Biochemist: How can a binder cover greasy side chains that lie among charged lysines? That is the problem at this site on odorant binding protein 28 from Cylas formicarius.

The target sequence is: MFRILILCAAIATFSDCAYNKTEKLEVFFKDCQTKTGASQEDFEAIKQRRIPDTPEGLCMVECIFSKLKIFRDGKFNKNGMVLTFTPVLKGDMGKVKKLNEVATKCEKEVATKRNEKCQMVRTLIDCFSKYGNDLGLANQ

The 89-residue starting minibinder is: VDKDDLLRRFIRLLFAGNGDASEEDIDKFLDLFKDNFEDSSDKEEVADIMFYDFSAIAAARASSSNSSESEEWIREFARVYLEFVELLA

The two are predicted to dock like this:
Amino acid sequence: MFRILILCAAIATFSDCAYNKTEKLEVFFKDCQTKTGASQEDFEAIKQRRIPDTPEGLCMVECIFSKLKIFRDGKFNKNGMVLTFTPVLKGDMGKVKKLNEVATKCEKEVATKRNEKCQMVRTLIDCFSKYGNDLGLANQ
Amino acid sequence: VDKDDLLRRFIRLLFAGNGDASEEDIDKFLDLFKDNFEDSSDKEEVADIMFYDFSAIAAARASSSNSSESEEWIREFARVYLEFVELLA
């Protein structure tokens, strides 16, 4: 594994290395879909960074966020959110600072609410829509 | 070679193309990174995440018309990554 990664970096032929974070996330998506019973429509929405409307889809997002360390020990982990979404911001430190500010505010809002049936995901999404809509983390 | 120094060099490379990260910004991001990896047993996962995030940004930069800057950046990433892999050994 590391020899392949080193070779790809040394040759600068990254298109040939076939390591793709989206494909890794798809493995998590399929596992979480199975565990939660989310529909194929929910799966496709989440894959496109759209917000699912169903309880099963919200639970699928919670499962995925737990695998990505965005949720840890049943709580929102703002640092996991920042690290997971930093590549979406394409190395723009100004946007990463904004993401961290919004995540800090949303950690406080989420902490004041009981988490019933994956509703922490809905609370988090609503909070980021309110304060962080210009970051482009969710489509639509 | 110091793990924190390697992580700082990686973080500088991550943000170099968009230009305005201060050393304070680097240190804050390093703290976020370390908070998610609690001990040295996570070194291989850290290295894989560094390579994955870097390769996404490197692919974007490789499509740039300024190939000499892209080559230097890729060489420095390869150097940082190899040092981190050696630290794991």

Structural biologist: Every structure and binding effect here is computed, not measured. The starting binder has no reliable pose. Each candidate mutates the parent sequence, meaning the best binder so far, and is compared with it.

Biochemist: What does Asp31→Asn + Phe33→His + Tyr52→Ile do?

Structural biologist: Predicted affinity is lower. Helix 2 loses a charge and some hydrophobicity, and helix 3 a ring, but neither version has dependable contacts to explain the result.

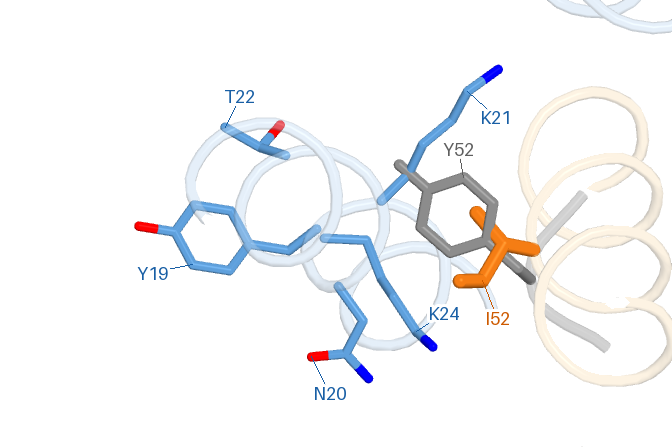
Tyr52→Ile near target Tyr19, Lys21 and Lys24, with the old side chain gray, the new one orange and target residues blue. These views use one predicted model apiece and draw its polar contacts as dashes; the text goes by what most predictions agree on, which may be fewer bonds.

Biochemist: And Leu32→Tyr + Phe33→Val + Phe51→Gly?

Structural biologist: That is predicted to be damaging. Removing phenylalanines from helices 2 and 3 might loosen the fold, though the pose remains unresolved.

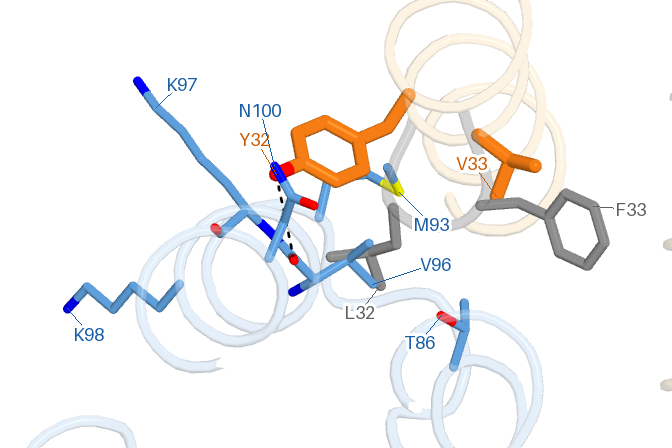
Leu32→Tyr + Phe33→Val near target Thr86, Met93 and Val96, with the old binder superposed on the new pose.

Biochemist: What about Phe15→His + Asp35→Glu + Leu82→Ile?

Structural biologist: This candidate has lower predicted affinity. Helix 1 becomes more polar, while helices 2 and 4 change conservatively. No trustworthy contacts reveal the cause.

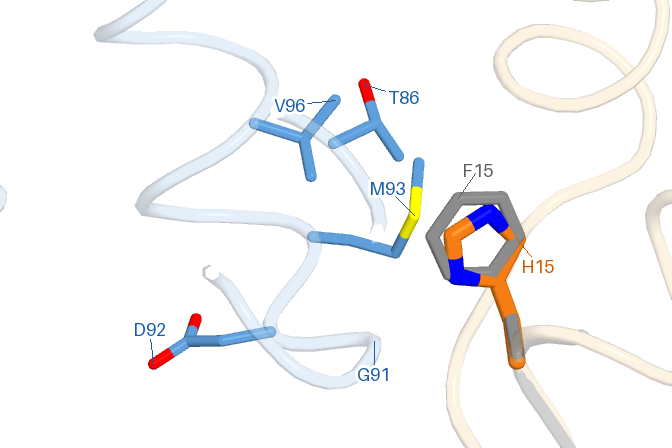
Phe15→His beside target Gly91, Met93 and Val96.

Biochemist: How does Leu32→Glu + Glu45→Asp fare?

Structural biologist: The pair is predicted to be damaging. Helix 2 gains an acid and one on helix 3 shortens, still without a pose to interpret.

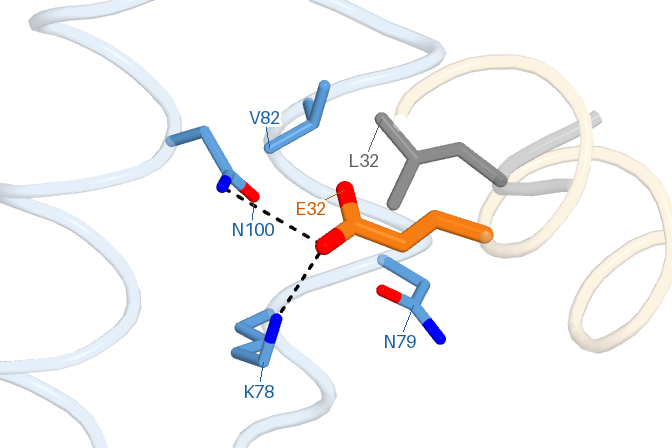
Leu32→Glu near target Asn79 and Val82.

Biochemist: And Asn36→Phe + Tyr52→Ile + Ile57→Leu?

Structural biologist: Predicted affinity is higher, and this becomes the parent sequence. A defined pose appears, with Phe36 on helix 2 against target Lys69, Asn79, Gly80 and Leu83. Its ring plausibly covers the leucine and the lysine's hydrocarbon stem better than an amide could. On helix 3, Ile52 meets target Lys21, while Leu57 has no lasting contact. Their separate contributions are unknown.

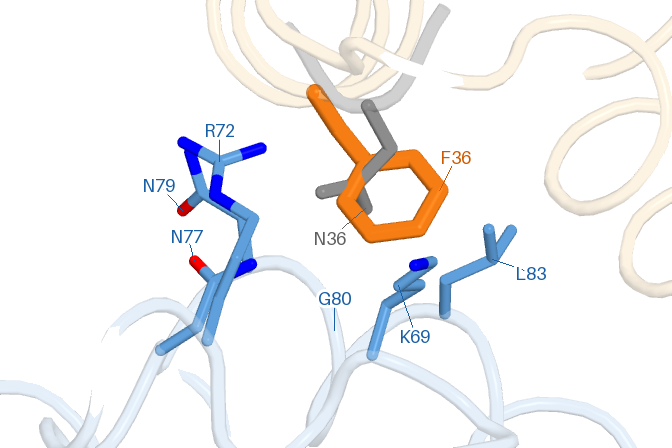
Asn36→Phe among target Lys69, Asn79, Gly80 and Leu83.

Biochemist: What happens with Phe10→Tyr + Leu14→Tyr?

Structural biologist: Predicted affinity is much lower, and the pose becomes uncertain. In the parent's helix 1, Phe10 has no regular target partner and Leu14 grazes target Thr86. The added hydroxyls and bulk may disturb the binder's own packing.

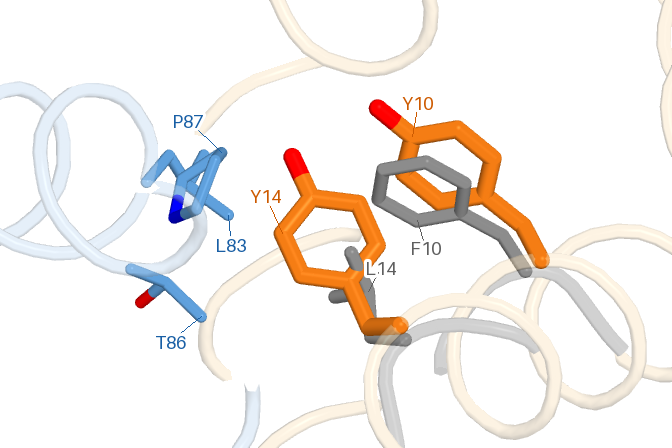
Phe10→Tyr + Leu14→Tyr with target Leu83, Thr86 and Pro87.

Biochemist: And Asp25→Glu + Leu32→Arg?

Structural biologist: These helix 2 mutations are predicted to be very damaging, leaving no clear pose. The parent's Asp25 touches target Met93 and forms a salt bridge with Lys97. Its Leu32 lies against target Asn79 and Val82, where arginine's charge may fit poorly.

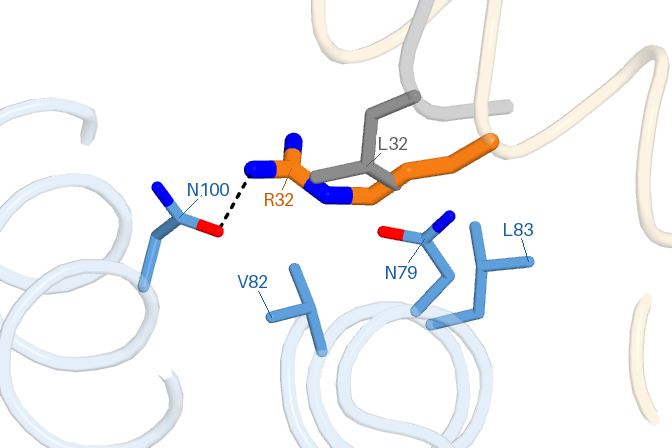
Leu32→Arg near target Asn79, Val82 and Leu83.

Biochemist: What of Asn18→Lys + Asp53→Gln?

Structural biologist: Predicted affinity is lower. The parent's loop residue Asn18 hydrogen-bonds to the backbone of target Gly91, and its Asp53 touches target Pro87. Lysine may forfeit that bond, but the candidate cannot be placed reliably.

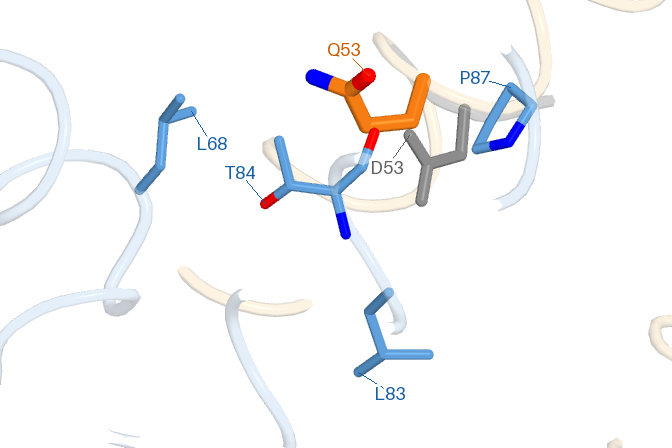
Asp53→Gln near target Leu83, Thr84 and Pro87.

Biochemist: How about Phe29→Gly + Ala56→Arg + Ala59→Pro?

Structural biologist: The combination is predicted to be damaging, with no settled pose. Glycine removes a ring that covers target Met93 and Val96. Binder Ala56 has no persistent contact, but Ala59 meets target Phe14, and proline there may distort helix 3.

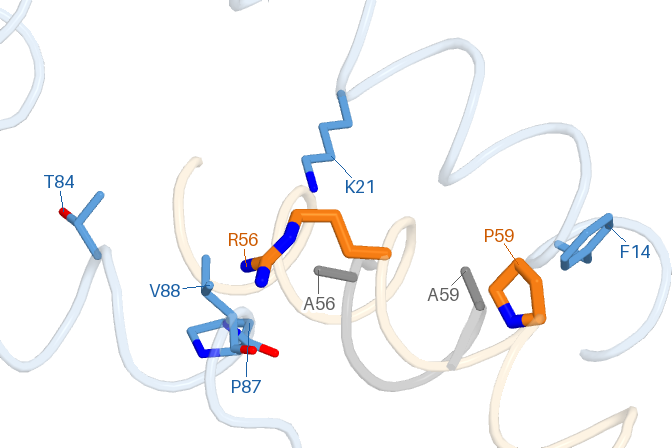
Ala56→Arg + Ala59→Pro superposed on the parent's pose, near target Phe14, Pro87 and Val88.

Biochemist: And Asp25→Glu + Asp39→Glu + Ile49→Leu?

Structural biologist: Predicted affinity is far lower, and placement is doubtful. In the parent, Asp25 pairs with target Lys97, loop residue Asp39 brushes target Arg72, and Ile49 has no regular partner. These contacts don't explain why conservative mutations cost so much.

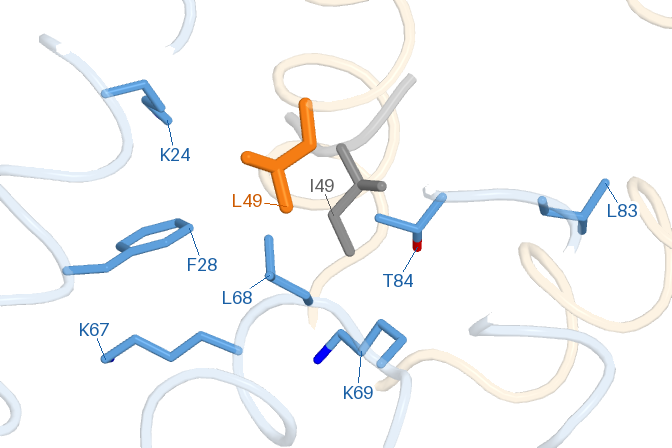
Ile49→Leu near target Phe28, Leu68 and Leu83.

Biochemist: What does Asp25→Ser + Phe36→Gln do?

Structural biologist: It is predicted to be severely damaging, and the pose is undefined. Serine cannot form the salt bridge to target Lys97, and glutamine probably covers target Leu83 less well than a ring.

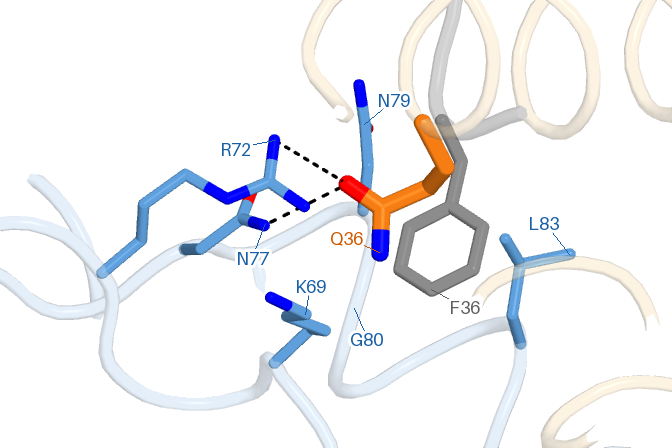
Phe36→Gln among target Lys69, Asn79, Gly80 and Leu83.

Biochemist: What about Phe10→Ile + Met50→Tyr?

Structural biologist: Predicted affinity is lower, with no dependable placement. Binder Phe10 lacks a consistent target contact, while Met50 on helix 3 rests on target Leu83. A rigid ring may not fit where flexible methionine does.

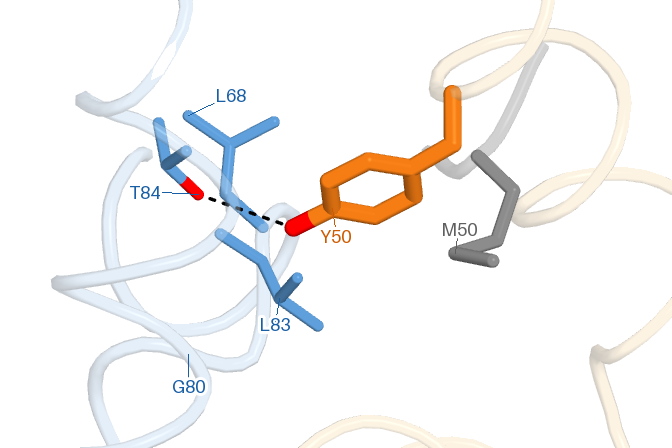
Met50→Tyr near target Leu68, Leu83 and Thr84.

Biochemist: And Leu14→Lys + Phe36→Met + Phe51→Trp?

Structural biologist: Much lower affinity is predicted, without a credible pose. Methionine replaces the flat ring against target Gly80 and Leu83, a charge replaces the leucine near target Thr86, and binder position 51, with no stable target contact, grows. Any could contribute.

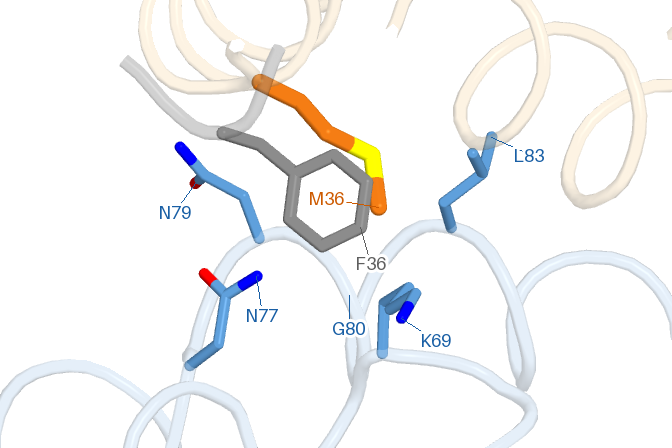
Phe36→Met beside target Lys69, Gly80 and Leu83.

Biochemist: How does Phe15→His + Asp39→Asn + Ile74→Leu compare?

Structural biologist: It is predicted to be highly damaging, and its pose is unclear. Binder Phe15 covers target Gly91, Met93 and Val96, a nonpolar patch that probably suits histidine less. The candidate also loses the charge near target Arg72 and reshapes the helix 4 side chain touching target Ala10.

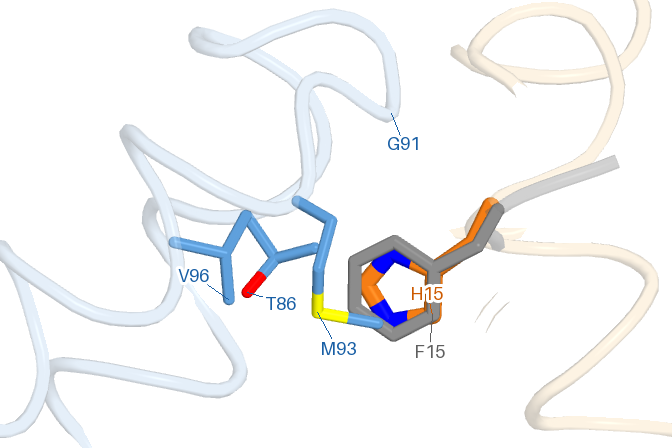
Phe15→His superposed on the parent's pose, beside target Gly91, Met93 and Val96.

Biochemist: And Phe15→Thr + Asp39→Ser + Asp53→Glu?

Structural biologist: Predicted affinity is again far lower, with no firm pose. Threonine is probably too small and polar for that same patch, although the mutations beside target Arg72 and Pro87 may share the blame.

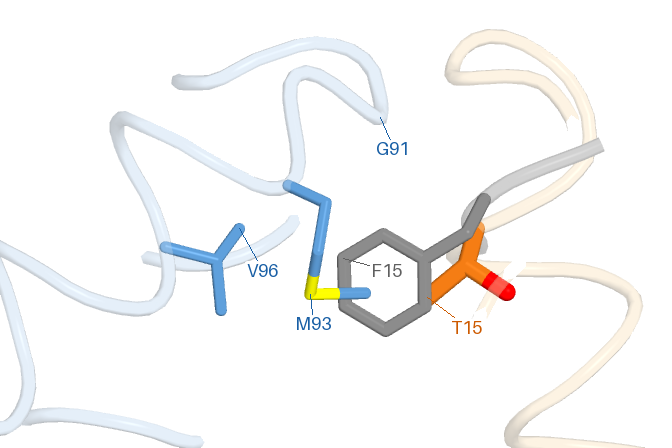
Phe15→Thr beside target Gly91, Met93 and Val96.

Biochemist: What happens with Asp25→Glu + Asp53→Tyr?

Structural biologist: The pair is predicted to be advantageous and is carried forward. On helix 3, position 53 trades target Pro87 for Leu83 and Thr84, whose methyl groups plausibly suit a ring. Binder Glu25 keeps target Met93 but loses the Lys97 salt bridge, so that bridge appears dispensable here.

The pose shifts too: binder Leu14 gains target Pro87, and binder Phe29 gains target Val82 and Thr86. Binder Leu32, Phe36 and Met50 release target Val82, Gly80 and Leu83, respectively. Neither mutation is tested alone.

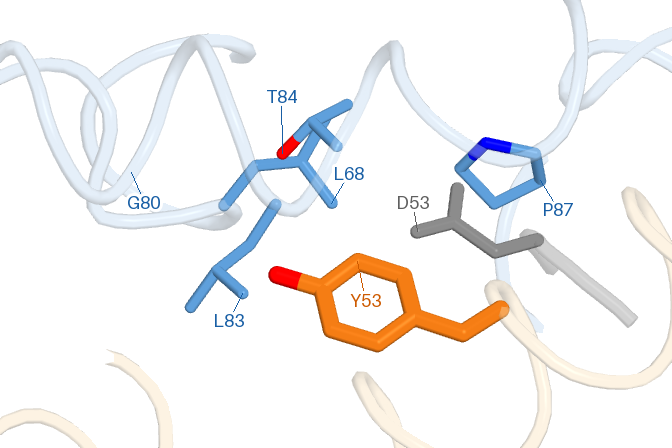
Asp53→Tyr near target Leu83, Thr84 and Pro87.

Biochemist: And Tyr53→Asn + Arg61→Pro?

Structural biologist: Predicted affinity is much lower, and the pose is unreliable. Asparagine removes the ring lying on target Leu83 and Thr84. Binder Arg61 only skims target Lys90 and Gly91, but proline could disrupt helix 3.

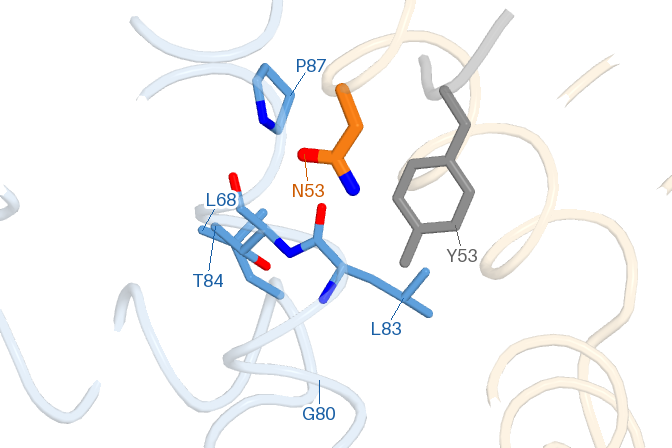
Tyr53→Asn near target Leu83, Thr84 and Pro87.

Biochemist: What about Ser40→Ile + Ala59→Glu + Ala60→Ser?

Structural biologist: Predicted affinity is far higher, making this the parent sequence. Loop position 40, previously without a regular partner, now lies against target Lys69, presumably along its hydrocarbon stem. On helix 3, position 60 exchanges contact with target Lys90 for a hydrogen bond to the Pro87 backbone, a natural role for a hydroxyl. Position 59 gives up a faint contact with target Ala18.

Elsewhere, binder Phe36 gains target Asn79 and Gly80, binder Asp39 swaps packing for a backbone hydrogen bond with target Arg72, and binder Phe29 leaves target Val96. No single mutation can take the credit.

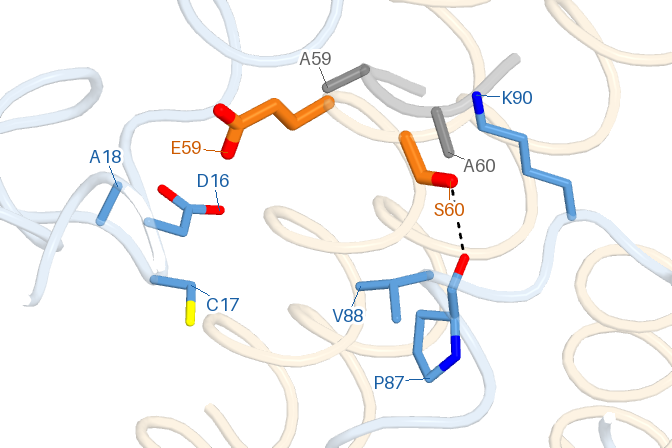
Ala59→Glu + Ala60→Ser near target Ala18, Pro87 and Lys90.

Biochemist: Which design is best overall?

Structural biologist: That last candidate, with a confidently modelled interface and far higher predicted affinity than the start. It carries Asp25→Glu + Asn36→Phe + Ser40→Ile + Tyr52→Ile + Asp53→Tyr + Ile57→Leu + Ala59→Glu + Ala60→Ser.

Its sequence is: VDKDDLLRRFIRLLFAGNGDASEEEIDKFLDLFKDFFEDISDKEEVADIMFIYFSALAESRASSSNSSESEEWIREFARVYLEFVELLA

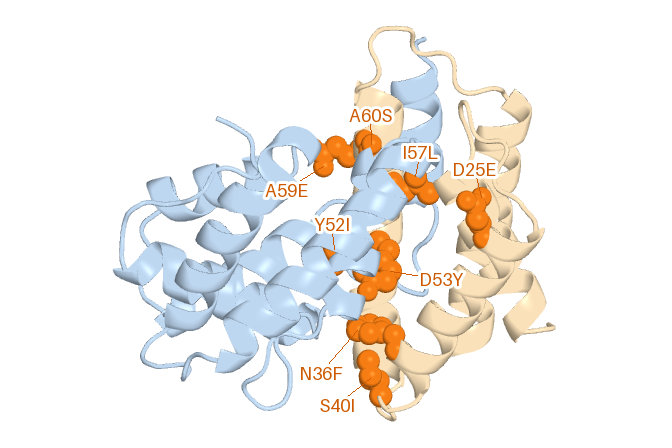
The final complex, with the target pale blue, the binder pale orange and mutated side chains as orange spheres.

Biochemist: So what does this target want from a binder?

Structural biologist: The predictions favor aromatic and aliphatic cover around target Leu83, supplied by binder Phe29, Leu32, Phe33, Phe36 and Tyr53. Binder Phe15 extends it over target Met93 and Val96, and binder Ile49 and Ile52 over target Leu68.

The lysines accept both grease and charge: binder Ile40 lies against target Lys69, while binder Glu45 and Asp48 form salt bridges with target Lys69 and Lys24, respectively. A small hydrogen-bond donor at binder position 60 reaches the backbone of target Pro87.

The predictions disfavor replacing phenylalanine at binder positions 15, 29, 33 or 36, placing charge at 14 or 32, and putting proline in helix 3, though each warning rests on combined mutations.